# Mutations in a minibinder against a CMP/dCMP-type deaminase domain-containing protein

The target was a CMP/dCMP-type deaminase domain-containing protein.

Target sequence: MNKNGEISCQVYYKAREKALNNGRVYHLAAILRRKGRVIRVGINTHKTHPRFTRTYPDGSIASHMHAEMSVLRFAQPGDTLEVMRFKKCDHTYAMAKPCEHCMRFIREFGISHVRYTNYNGEWEALQP

Starting minibinder sequence: NPMTEAEFRTYIRRTAARLLRMMENGASRAALRELASQLNDEEFDAVMRVALILDARDERRRRQ

The two are predicted to dock like this:
């Protein structure tokens, strides 16, 4: 399948729009799928409850790491996860590999397959 | 009536710690989903942020 075709699909176009307009330095989106069907789209800067923006001072780093974590609320065993990041300047893909701590949670919630955009703007697979 | 800020922080911290204990103790995925279902989007995000911080702290302690 052509990777360029994937970015033109409605769900990826919507994910890009949401991520680029998240008001943060990093523009991440995640798609949770079940048997190919989109269950949830998440972004790394869903506005947190105002009380927590003052409580968690390391939020800048943690906030851009939460796109893939935010969709785990809806995860079921066997679901798949796609994580992507976008450059603000030209809207192209950037590196979005989940960190090892995020991968621990991804595995525990039963995600069976992860794809992420890499440094070359291409999709790369990762087994949890 | 909503909780105070202090009550909310305590609730989030306790929930994050509970999540990590469940993971360490091999809790079923159904149990994890049940815990997640008790949280709205904002609460879940806060819990996961705190859980990531706590997990990173615990990782440093486990290193030799």
């Amino acid at each position: 399948m052509n990777k360029n075709g994937e970015i033109s699909c409605q769900v990826y176009y919507k994910a890009r729009e949401k991520a680029l307009n998240n008001g943060r330095v990093y523009h991440l989106a995640a798609i949770l799928r079940r048997k190919g069907r989109v269950i949830r789209v998440g972004i790394n800067t869903h506005k947190t409850h105002p009380r927590f923006t003052r409580t968690y001072p390391d939020g800048s780093i943690a906030s851009h790491m939460h796109a893939e974590m935010s969709v785990l609320r809806f995860a079921q065993p066997g679901d798949t996860l796609e994580v992507m990041r976008f450059k603000k300047c030209d809207h192209t893909y950037a590196m979005a590999k989940p960190c090892e701590h995020c991968m621990r949670f991804i595995r525990e919630f039963g995600i069976s397959h992860v794809r992420y955009t890499n440094y070359n703007g291409e999709w790369e697979a990762l087994q949890p | 009536n909503p909780m105070t800020e202090a009550e909310f922080r305590t609730y989030i911290r306790r929930t994050a710690a509970r999540l990590l204990r469940m993971m360490e103790n091999g809790a079923s995925r159904a149990a994890l989903r049940e815990l997640a279902s008790q949280l709205n989007d904002e609460e879940f995000d806060a819990v996961m942020r705190v859980a990531l911080i706590l997990d990173a702290r615990d990782e440093r302690r486990r290193r030799q």

Every structure and binding outcome here came from computation rather than experiment.

## L19W/E42Y

Against the target, the L19W/E42Y candidate was predicted to perform worse than the starting design, which remained the template. The binder's L19, in helix 1, had packed against target F105, while E42, in helix 3, had made no stable contact. With both aromatics present, the binder could not be placed reliably on the target. Added bulk may have disturbed the fit, but neither mutation could be singled out.

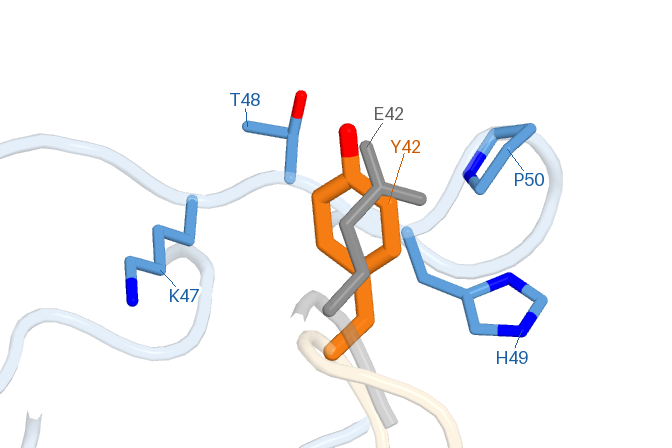
The binder's E42Y near target K47, T48, H49 and P50, with the old side chain gray, the new one orange and target residues blue. In every panel, a dashed line is a polar contact in that particular model; the description keeps to bonds found in a majority of the models.

## R9E

The R9E candidate was expected to bind more tightly than the template. In helix 1, the binder's R9 had hydrogen-bonded to target T55. E9 instead formed a salt bridge with target R51 and lay against F52, while the binder's R13 took over the bond to T55. An acid probably suited the neighborhood of R51 better than another positive charge. R9E was carried forward.

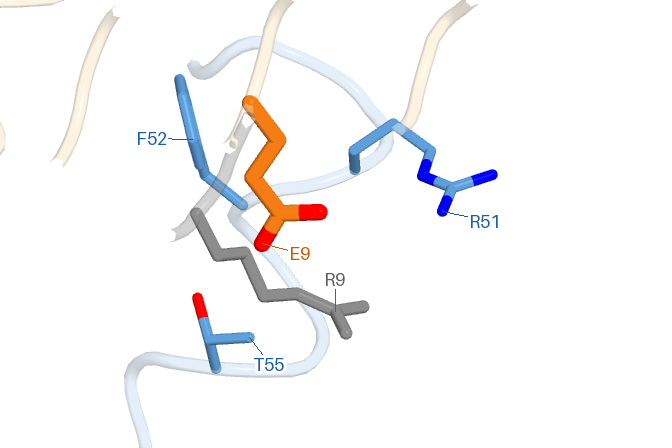
The binder's R9E with target R51, F52 and T55.

## R29W/L39I

Given R29W/L39I, the binder was predicted to bind less well, and the template was kept. In helix 2, R29 had rested on target P77 and G110. W29 spread across target A75, Q76, P77 and F109 and hydrogen-bonded to the F109 backbone. Loop residue 39 kept its backbone bond to target R73. Elsewhere, the binder's R13 lost target T55 and its D45 lost H66, so the broader local contact may have come at the expense of the overall fit.

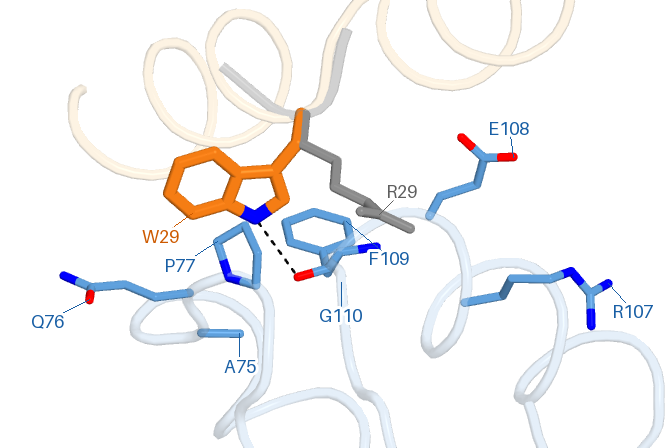
The binder's R29W with target A75 to P77 and R107 to G110.

## R49Y/A51T

With R49Y/A51T in helix 3, the modelled binder underperformed the template, and both mutations were dropped. R49 had hydrogen-bonded to target T48 and packed on H66. Y49 lay against target T48, F52 and A62 and bonded to the backbone of Y56. T51 touched target F105 as the alanine had, but the binder's L20 lost that ring. A branched, polar threonine may have fitted poorly there, although the tyrosine could equally have been responsible.

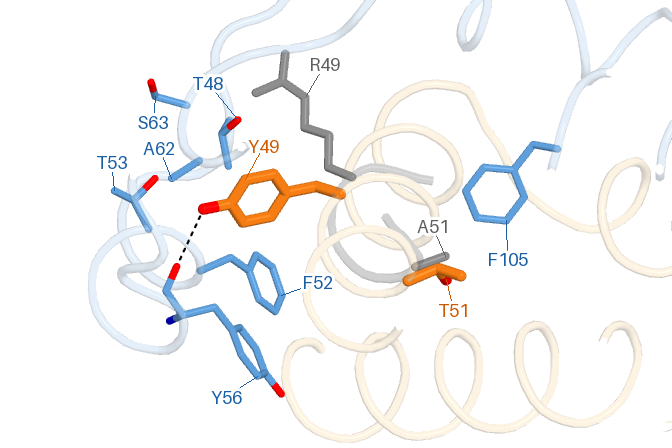
The binder's R49Y and A51T with target residues including T48, F52, Y56, A62 and F105.

## D55N/A56R

The models suggested that D55N/A56R plausibly improved binding. In helix 3, D55 had made a hydrogen bond to target H101 and a salt bridge to R104. N55 hydrogen-bonded to both and also packed against target R104 and F105, so a negative charge appeared dispensable here. R56 rested on target H101, as the alanine had. The share owed to each mutation was unresolved, and both entered the template.

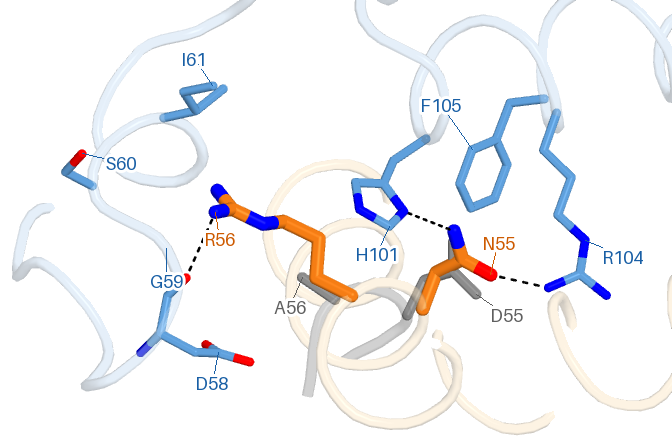
The binder's D55N and A56R with target D58 to I61, H101, R104 and F105.

## R57E

In the modelled complex, the R57E candidate bound about as favorably as the template and was not adopted. The binder's R57, in helix 3, had lacked a lasting partner, whereas E57 formed a salt bridge with target R54. An exposed charge pair can gain little over interacting with water, which may explain why this one made no clear difference.

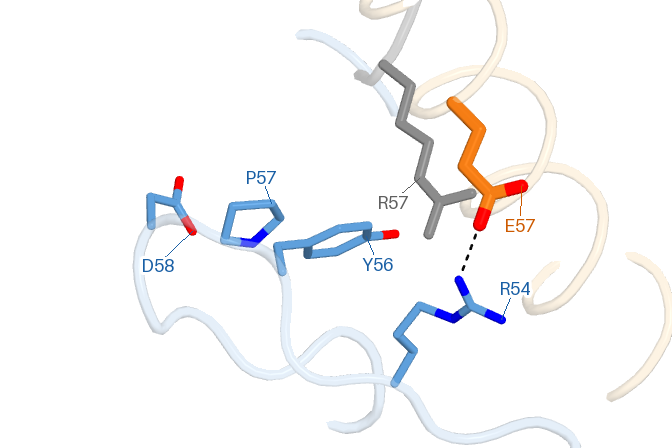
The binder's R57E with target R54, Y56, P57 and D58.

## D41E/R49D

Against the target, D41E/R49D was predicted to perform better than the template. Both positions lay in helix 3. The longer E41 formed a salt bridge with target R40, where D41 had paired with R73. R49 had packed on target T48, H64 and M65, while D49 hydrogen-bonded to H46 and T48. The binder's L52 also gained contact with target H66. A short acid plausibly suited this polar patch better than arginine or the earlier tyrosine, though its effect was not isolated. Both mutations were kept.

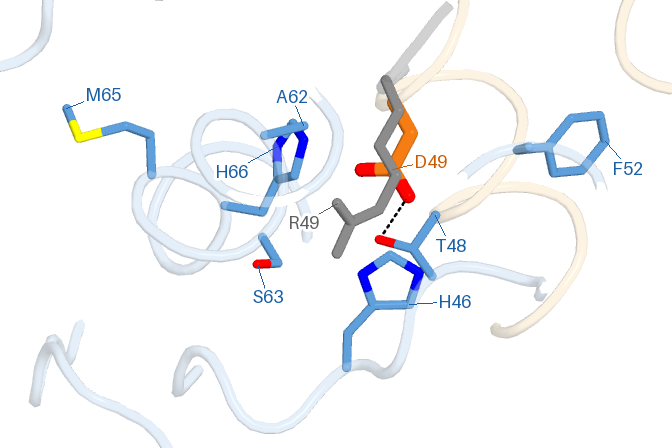
The binder's R49D with target residues including H46, T48, M65 and H66.

## R29S/N40T/D45N

The R29S/N40T/D45N candidate was expected to bind more tightly, and it became the template. S29, in helix 2, gave up the arginine's contacts with target P77, G110 and the R107 backbone and settled against F109. Loop residue 40 only grazed target R73 before and after. In helix 3, D45 had merely brushed target S70, whereas N45 packed on T48 and M65.

Farther away, the binder's M3 and F8 engaged target R51, and its R33 reached Q76. A small residue at 29 and a neutral one at 45 may have let the helices seat better, but the gain belonged to the three mutations together.

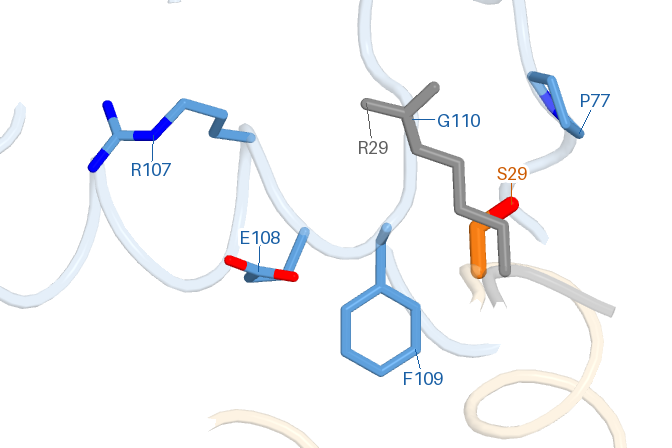
The binder's R29S with target P77 and R107 to G110.

## L39I/E41K

Given L39I/E41K, the binder was predicted to bind less well, so the template stood. Loop residue 39 again kept its backbone bond to target R73. In helix 3, E41 had paired with target R40 and packed on R73 and F74, but K41 scarcely reached R73. Placing a positive charge near these arginines was the likelier cause, although L39I had now appeared in two unfavorable candidates and could not be cleared.

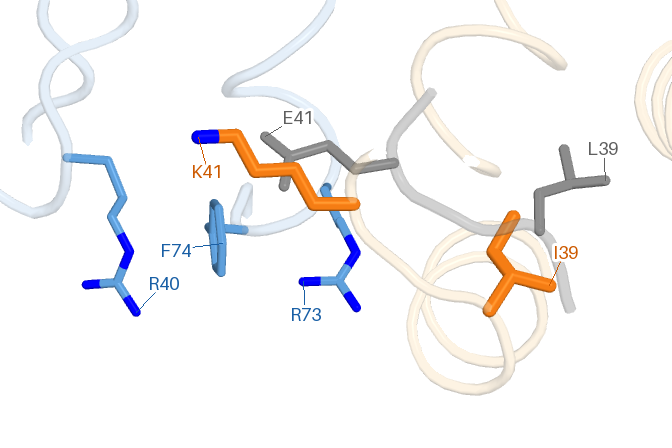
The binder's E41K and L39I with target R40, R73 and F74.

## F44M/R56Y

With F44M/R56Y in helix 3, the modelled binder fell far below the template, and the pair was discarded. F44 had packed against target L72, R73 and F109, of which M44 retained only R73. Y56 stayed on target H101 and added a hydrogen bond to D58, while the binder's E41 lost its salt bridge to target R40. The flexible methionine probably failed to cover the hydrophobic patch as the ring had, though a cost from Y56 remained possible.

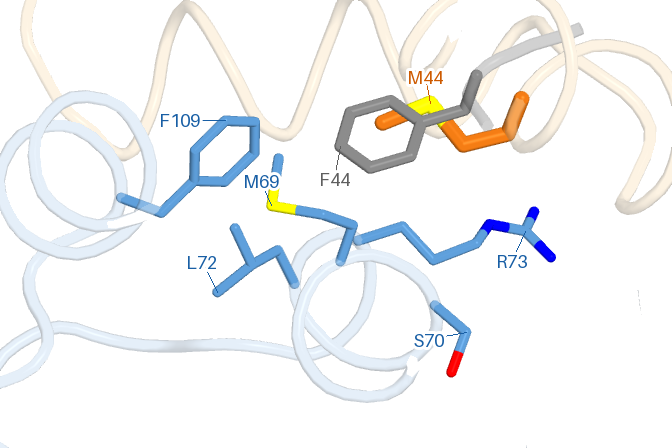
The binder's F44M with target M69, S70, L72, R73 and F109.

## A36N/A46Q/A51E

The models suggested that A36N/A46Q/A51E made binding far worse, and none was retained. N36, in helix 2, turned a marginal contact with target R73 into packing and a hydrogen bond to its backbone. In helix 3, Q46 left target F52 to bond with H46 and the backbones of K47 and H49. E51 stayed against target F105 and bonded to H101.

The binder shifted on the target, and its M3 and F8 lost R51. The alanines may have allowed a close approach that larger polar side chains prevented, despite their new hydrogen bonds.

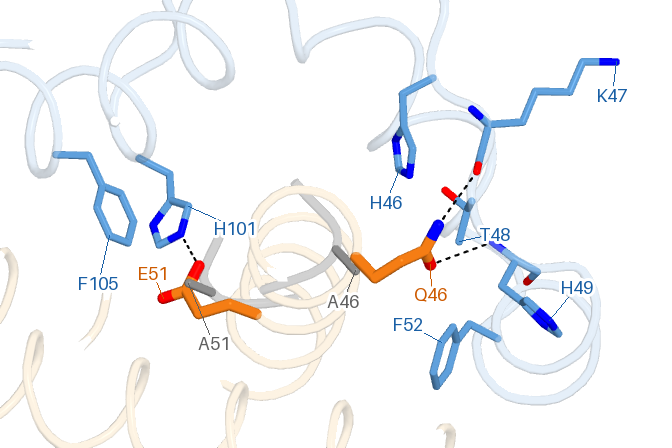
The binder's A46Q and A51E with target H46 to H49, F52, H101 and F105.

## A27M/A36V/N55W

In the modelled complex, A27M/A36V/N55W bound far less favorably than the template and was set aside. Loop residue 27 still only skimmed target E108, while V36, in helix 2, now pressed on R73 and F109. In helix 3, W55 packed on target H101, R104 and F105 without the asparagine's hydrogen bonds. The binder's S29 lost target F109 and its L32 lost E108. Crowding at 36 or the missing bonds at 55 could each have contributed.

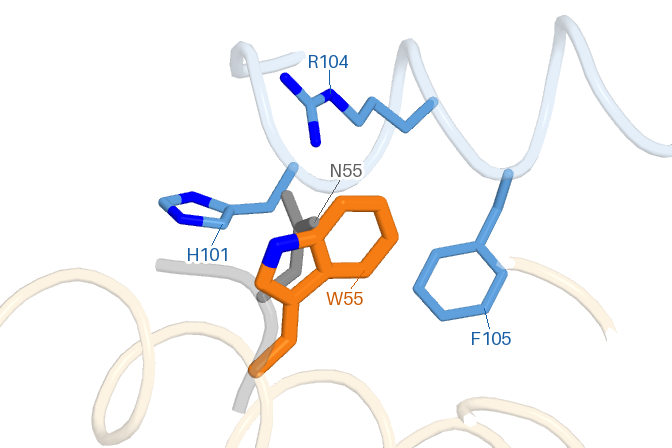
The binder's N55W with target H101, R104 and F105.

## T4S

Against the target, T4S was predicted to perform on par with the template, which stayed unchanged. In the binder's N-terminal loop, T4 had made a backbone hydrogen bond to target R51, and S4 made only glancing contact. That peripheral bond apparently contributed little.

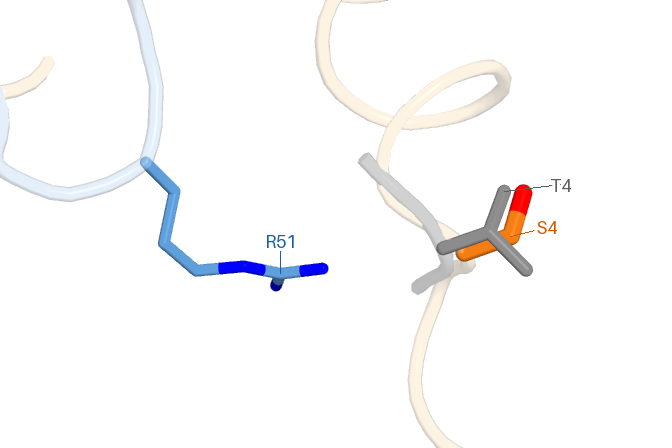
The binder's T4S with target R51.

## A27L/E42V

The A27L/E42V candidate was expected to bind less tightly and was not kept. Loop residue 27 lost its faint contact with target E108. In helix 3, E42 had come to rest on target H49 and P50, but V42 reached only H49. The binder's D49 also lost a salt bridge it had formed with target R54. Valine's weak helix preference may have mattered, and both this result and the earlier E42Y candidate were consistent with a preference for glutamate, without isolating it.

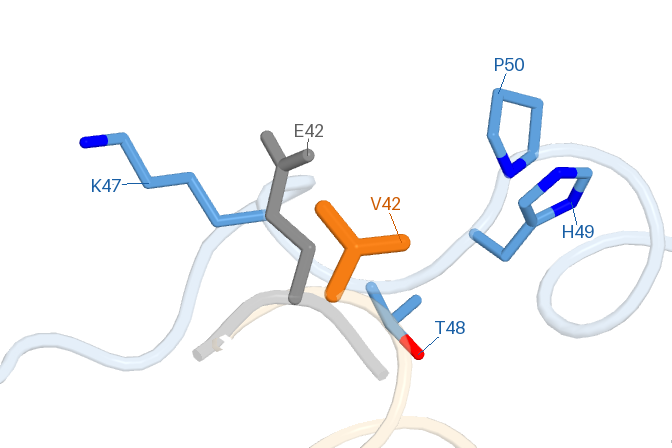
The binder's E42V with target K47, T48, H49 and P50.

## T4S/N55Y

Given T4S/N55Y, the binder was predicted to bind about the same, leaving the template in place. S4 lost the loop's contact with target R51. In helix 3, Y55 packed on target H101, R104 and F105, keeping a hydrogen bond to R104 but not to H101. Since T4S alone had been neutral, position 55 appeared to tolerate an aromatic ring, and bulk alone was an unlikely explanation for the N55W candidate's result.

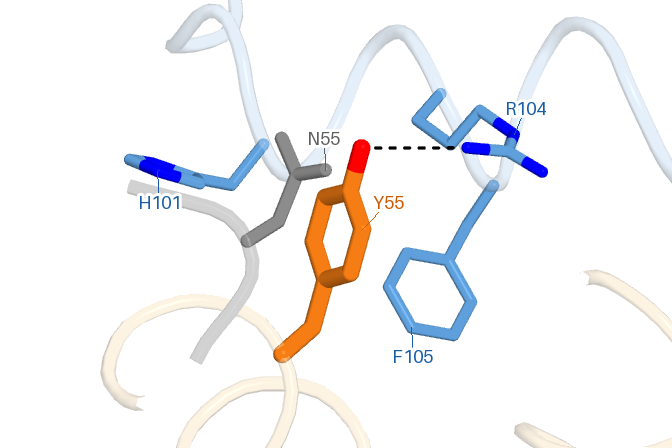
The binder's N55Y with target H101, R104 and F105.

## E24D

With E24D in helix 1, the modelled binder roughly matched the template, and the mutation was not adopted. E24 had only brushed target R104, while D24 formed a salt bridge with it. As with R57E, an added charge pair at the edge of the interface brought no clear benefit.

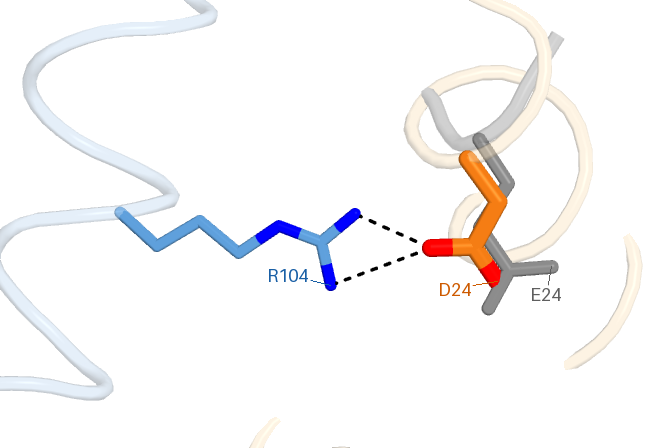
The binder's E24D with target R104.

## The final design and the target's preferences

The best design carried R9E/R29S/N40T/D41E/D45N/R49D/D55N/A56R. Its interface was modelled with confidence, and it was predicted to bind far better than the starting design.

Final sequence: NPMTEAEFETYIRRTAARLLRMMENGASSAALRELASQLTEEEFNAVMDVALILNRRDERRRRQ

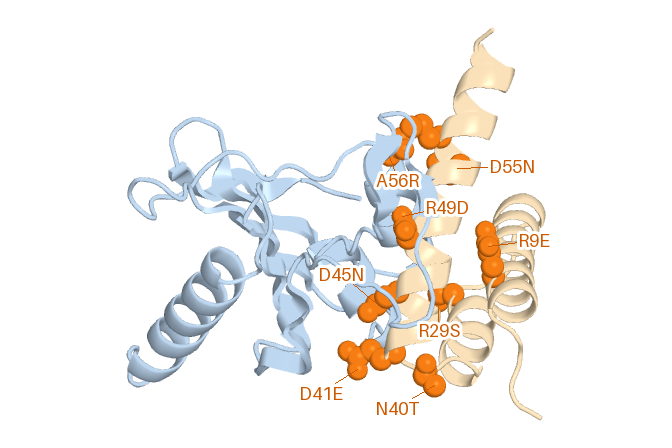
The whole final complex, with the target pale blue, the binder pale orange and side chains that differ from the start as orange spheres.

The predictions favored a hydrophobic core centered on helix 3. The binder's F44 covered target L72, R73 and F109, and its M48 and L52 lay against M69 and F105. Its L19, M23 and A51 also met target F105, while F8, I12, A46 and V50 gathered around target F52. Several of these were never mutated, so their importance was inferred from structure alone.

Around that core, the predictions favored glutamate at binder position 9, near target R51 and F52, and at 41, facing target R40 and R73. Only R9E improved predicted binding as a single mutation, and its salt bridge was absent from the final model. The other gains came in combination: aspartate at 49 near target R54 and H64, serine at 29 against F109, and asparagine at 45 against T48 and M65. At 55, asparagine or tyrosine could hydrogen-bond to target R104, with arginine at 56 resting on H101.

The predictions disfavored candidates that replaced F44 or E42, put lysine at 41, introduced L39I, or enlarged the alanines at 27, 36, 46 or 51, although each of these was tried alongside other mutations. Extra peripheral salt bridges earned little, and the models favored preserving the close fit of the helices over adding contacts at any one position.